# Nanobody changes against an ACT domain-containing protein

Target, an ACT domain-containing protein from Eubacteriales: MYIDQISVFVENKTGRLAGIMEVLNKAGIDIRAMTIADTADFGILRMIVDDTDKAIEALKADGCTAAVTKVIAFTIPDVSGALYNVMGKIHDCGINVEYMYSVMGKVAGRADIVIRVEDVEKASKVLIDNGVTLIEKKDLCK

Starting nanobody binder, numbered sequentially along its chain: DVQLVESGGGLVQPGGSLRLSCAASESIEDGDFMAWYRQGPGEQRELVAVIVGLSSANYADSVKGRFTISRDNAKNMVYLLMSNLRPEDTAVYYCNRLGFGPWGQGTQVTVSS

All structures and binding outcomes here are computed predictions, not measurements.

## 1. G31Y

Problem: What happens when binder Gly31, in CDR1, becomes tyrosine?

Solution: The modelled interaction gets much weaker. Glycine only grazes target Thr69, and the tyrosine variant cannot be placed reliably, perhaps because the ring lacks room. The starting sequence remains the working design.

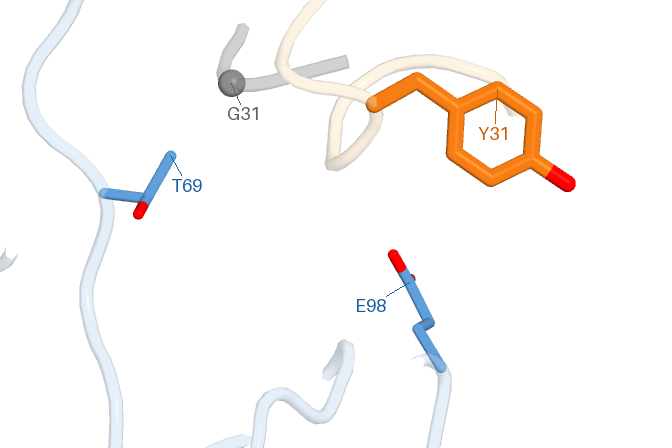
G31Y overlaid on the earlier pose near target Thr69 and Glu98, with the old residue gray, the new orange and the target's blue. These views use one predicted model apiece and draw its polar contacts as dashes; a bond that most other predictions lack is treated as absent in the text.

## 2. S27M

Problem: How does methionine fare in place of binder Ser27, in CDR1?

Solution: The change is computed to be neutral and is dropped. Neither side chain consistently reaches the target, although binder Ser56 gains a hydrogen bond to the backbone of target Cys64.

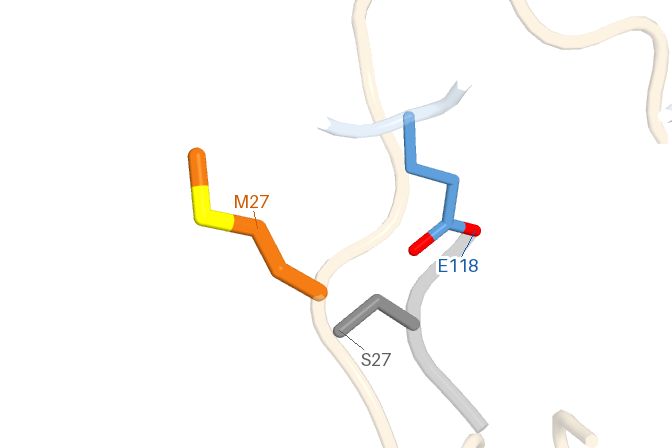
S27M with target Glu118.

## 3. V50W and S56D

Problem: What follows from pairing V50W with S56D in the binder's CDR2?

Solution: The pair is computed to be strongly unfavorable and is discarded. Val50 rests against target Phe9, and Ser56 hydrogen-bonds to the backbone of target Ala66. The variant has no dependable binding position. Tryptophan's bulk, aspartate's charge or both could be responsible.

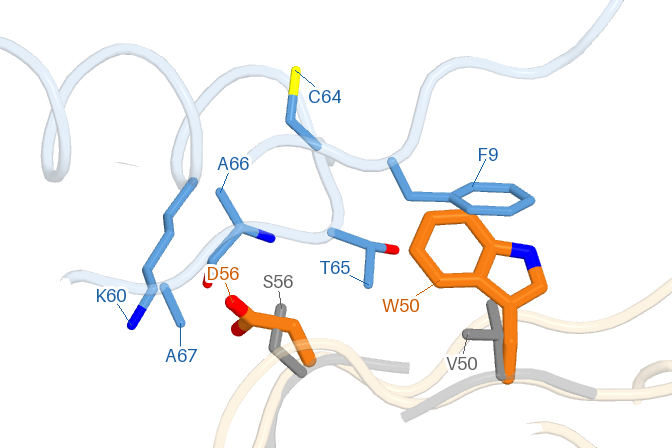
V50W and S56D overlaid on the earlier pose near target Phe9, Thr65 and Ala66.

## 4. G99S

Problem: What does serine do in place of binder Gly99, in CDR3?

Solution: The modelled interaction stays about the same, so glycine remains. Neither residue makes lasting contact with the target. Elsewhere, binder Lys64 comes near the similarly charged target Lys13.

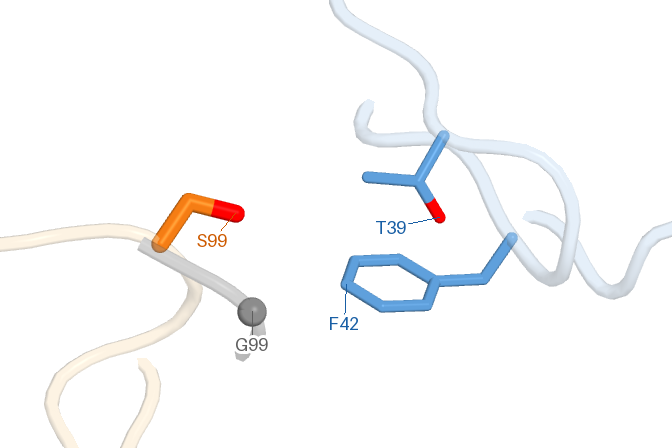
G99S with target Thr39 and Phe42.

## 5. N58Q and L98F

Problem: How does the binder fare with N58Q in CDR2 and L98F in CDR3?

Solution: The modelled interaction gets weaker, and neither change is kept. Both original residues touch target Phe9, and Leu98 also meets target Phe42 and Ile44. The variant's placement is uncertain. Larger side chains may crowd this patch, but their effects cannot be separated.

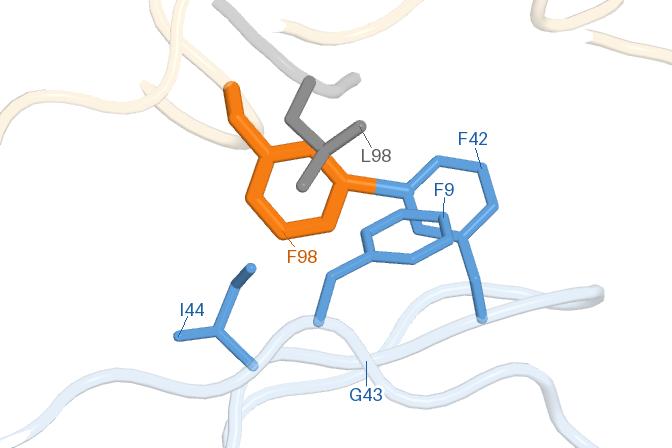
L98F with target Phe9, Phe42 and Ile44.

## 6. S56I

Problem: What if binder Ser56, in CDR2, becomes isoleucine?

Solution: This is computed to be unfavorable, so serine stays. No reliable complex emerges. Isoleucine's side chain cannot reproduce serine's hydrogen bond to the backbone of target Ala66, which may explain the loss.

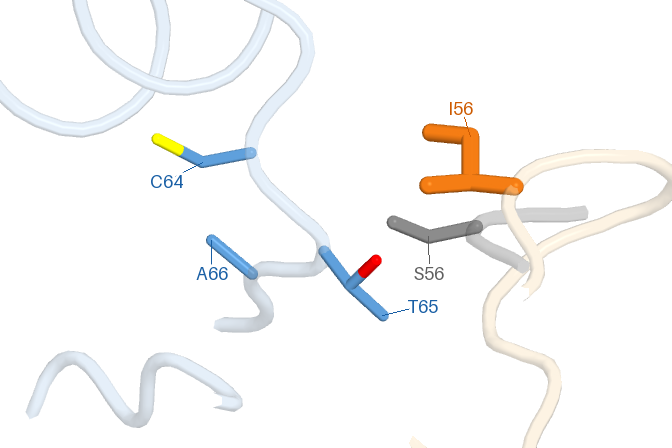
S56I with target Cys64, Thr65 and Ala66.

## 7. G99V

Problem: How does valine compare with binder Gly99, in CDR3?

Solution: The modelled interaction is essentially unchanged, and valine is not adopted. It just brushes target Ile44, where glycine has no regular partner. A new salt bridge between binder Asp61 and target Lys13 brings no evident benefit.

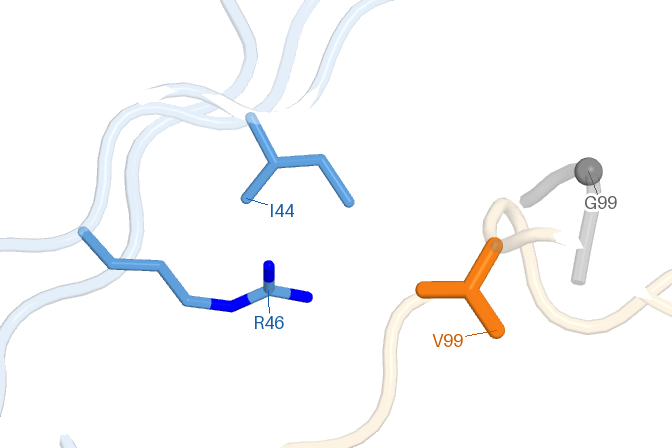
G99V near target Ile44 and Arg46, with the earlier binder overlaid on the new pose.

## 8. G99L

Problem: What happens when binder Gly99 becomes leucine?

Solution: The modelled interaction gets stronger, and G99L joins the working design. Leucine settles against target Ala37, Phe42 and Ile44. It apparently has the length to cover a hydrophobic patch that glycine and serine miss and valine hardly reaches.

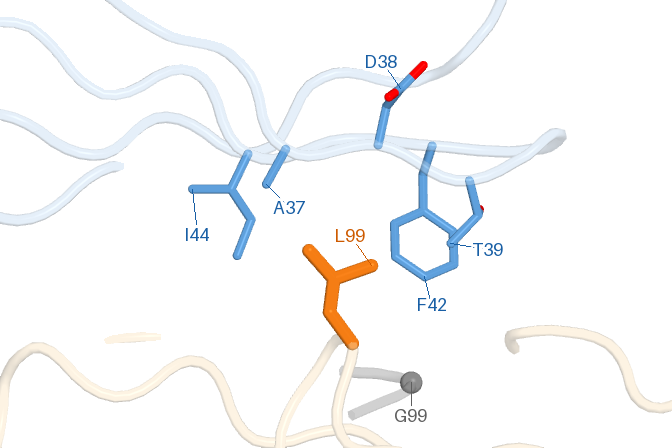
G99L with target Ala37, Phe42 and Ile44.

## 9. N58K

Problem: What does lysine do in place of binder Asn58, in CDR2?

Solution: It is computed to make little difference, so Asn58 stays. Lysine keeps the contact with target Phe9 and adds a hydrogen bond to the backbone of target Gly63. However, binder Ser56 loses its contacts with target Thr65 and Ala66, and binder Ala57 its backbone hydrogen bond to Thr65. The gain and losses may cancel.

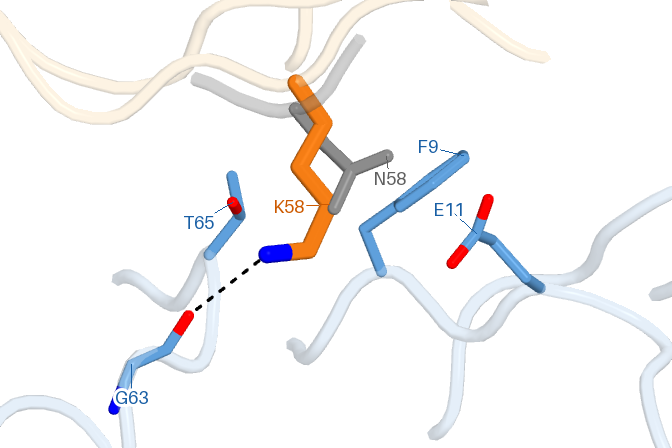
N58K with target Phe9, Gly63 and Thr65.

## 10. V52Y

Problem: How does tyrosine fare in place of binder Val52, in CDR2?

Solution: The change is computed to be highly unfavorable and is dropped. Valine nestles against target Thr65, Ala66 and Ala67, whereas the variant finds no convincing position. The space beside this stretch is probably too tight for tyrosine.

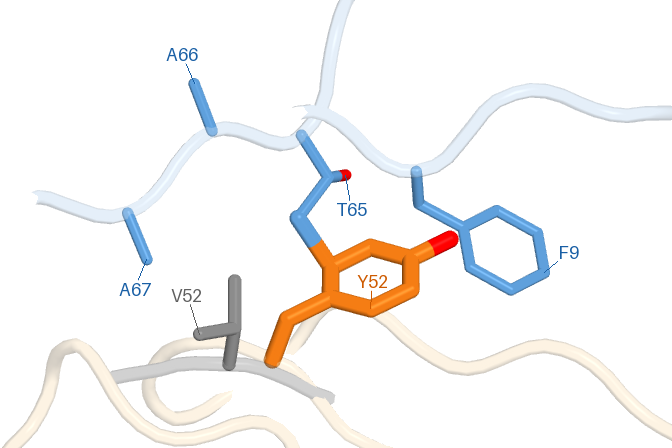
V52Y with target Thr65, Ala66 and Ala67.

## 11. Y59F

Problem: What if binder Tyr59, in CDR2, becomes phenylalanine?

Solution: The modelled interaction holds level, and Tyr59 remains. Neither ring engages the target consistently, so the hydroxyl that distinguishes them seems to matter little there.

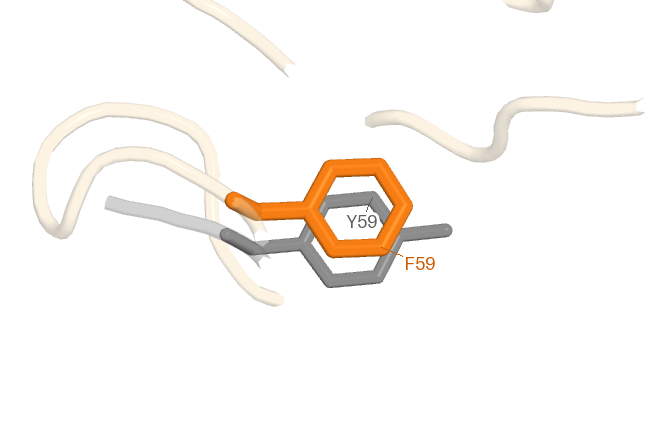
Y59F, with no target residue near enough to show.

## 12. E29R

Problem: What follows when E29R reverses a charge in the binder's CDR1?

Solution: The reversal is computed to be favorable and is kept. Glu29 forms a salt bridge with target Arg116 in the starting complex, but in the working design it lies near the negative target Glu118. Arg29 instead pairs with target Glu98, despite approaching the positive Arg116.

Meanwhile, Glu98 loses both a like-charged neighbor, binder Asp32, and its salt bridge with binder Arg97. The benefit plausibly comes from a better overall balance of charges.

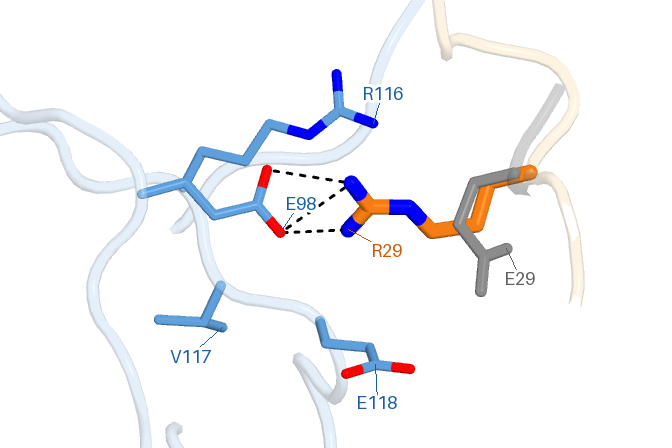
E29R with target Glu98, Arg116 and Glu118.

## 13. F33D

Problem: How does aspartate compare with binder Phe33, in CDR1?

Solution: The modelled interaction gets far weaker, so Phe33 stays. Its ring lies against target Ser7, Val8, Phe9, Ile44 and Thr65, while the variant cannot be positioned with confidence. A short, charged side chain likely forfeits this packing and is costly to bury on a largely nonpolar surface.

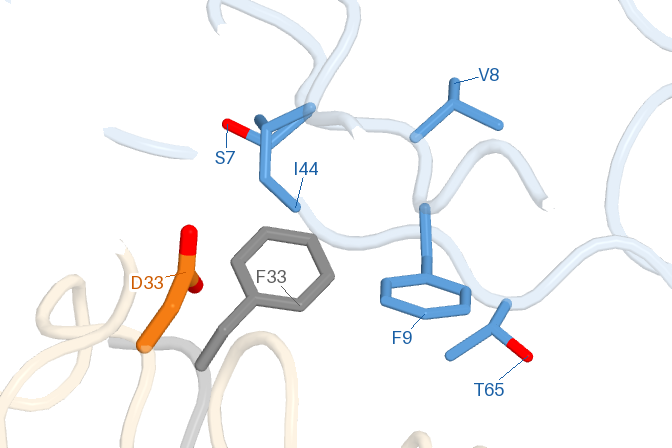
F33D with target Ser7, Val8, Phe9, Ile44 and Thr65.

## 14. S56N

Problem: What happens when binder Ser56, in CDR2, becomes asparagine?

Solution: The modelled interaction gets stronger, and S56N is carried forward. Serine touches target Thr65 and hydrogen-bonds to the target backbone at Cys64 and Ala66. Asparagine bonds to that backbone at Lys60 and Cys64 and leans on target Gly63. Its own backbone bonds to Thr65, as that of binder Ala57 lets go. Unlike isoleucine, an amide can satisfy exposed backbone groups, and its longer reach than serine may help.

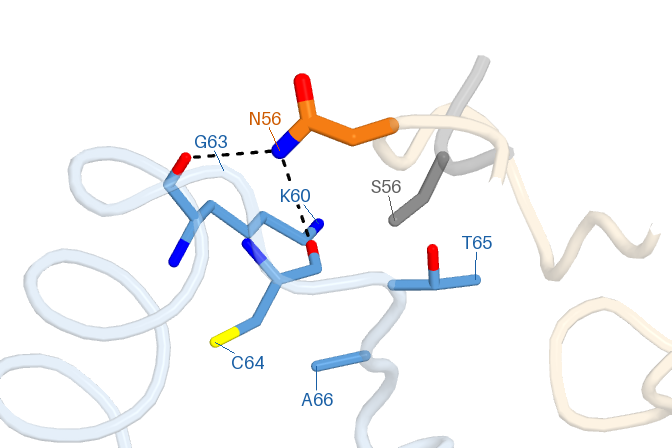
S56N with target Lys60, Gly63, Cys64 and Thr65.

## 15. G31D and A57P

Problem: How does the binder fare with G31D in CDR1 and A57P in CDR2?

Solution: Together they are computed to be favorable, and both are kept. Gly31 only skims target Ala67 and Thr69, whereas Asp31 presses against Thr69, hydrogen-bonds to it and forms a salt bridge with target Arg116. Pro57, like alanine, makes slight contact with target Thr65, and binder Asn58 gains contact with target Glu11.

A small acid seems to suit this site better than tyrosine. Proline could also help by stiffening CDR2, so neither change can take sole credit.

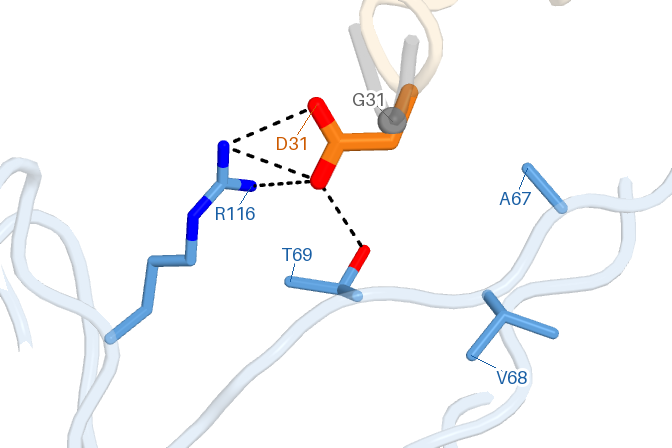
G31D with target Ala67, Thr69 and Arg116.

## What this target wants from a binder

The best design carries E29R, G31D, S56N, A57P and G99L, and its modelled interaction is much stronger than the starting design's.

Final sequence: DVQLVESGGGLVQPGGSLRLSCAASESIRDDDFMAWYRQGPGEQRELVAVIVGLSNPNYADSVKGRFTISRDNAKNMVYLLMSNLRPEDTAVYYCNRLLFGPWGQGTQVTVSS

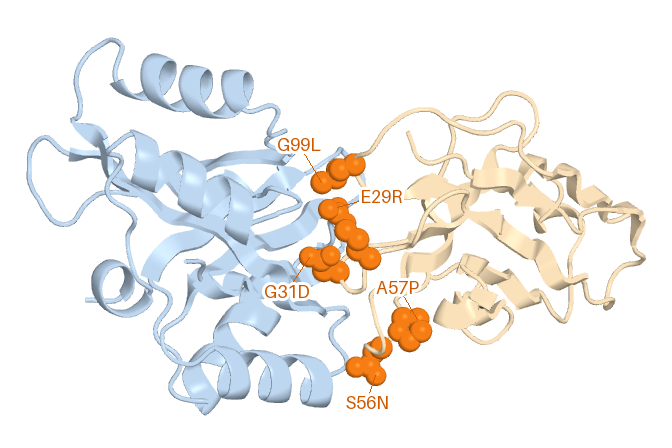
The final complex, with the target pale blue, the binder pale orange and the changed side chains as orange spheres.

The predictions favor hydrophobic cover for target Phe9, Phe42 and Ile44, supplied by binder Phe33, Leu47, Val50, Leu98 and Leu99. At binder position 99, leucine helps where shorter residues do not. Along the target from Lys60 to Ala67, they favor the binder's compact Val52 and neutral hydrogen-bonding side chains, Ser55 and Asn56.

Binder Asn58 touches target Phe9 and Glu11, while binder Arg29, Asp31 and Asp61 supply opposite charges for target Glu98, Arg116 and Lys13, respectively.

The predictions disfavor tyrosine at binder positions 31 and 52, aspartate at 33 and isoleucine at 56. They also disfavor V50W with S56D, and N58Q with L98F, though those changes are assessed only as pairs.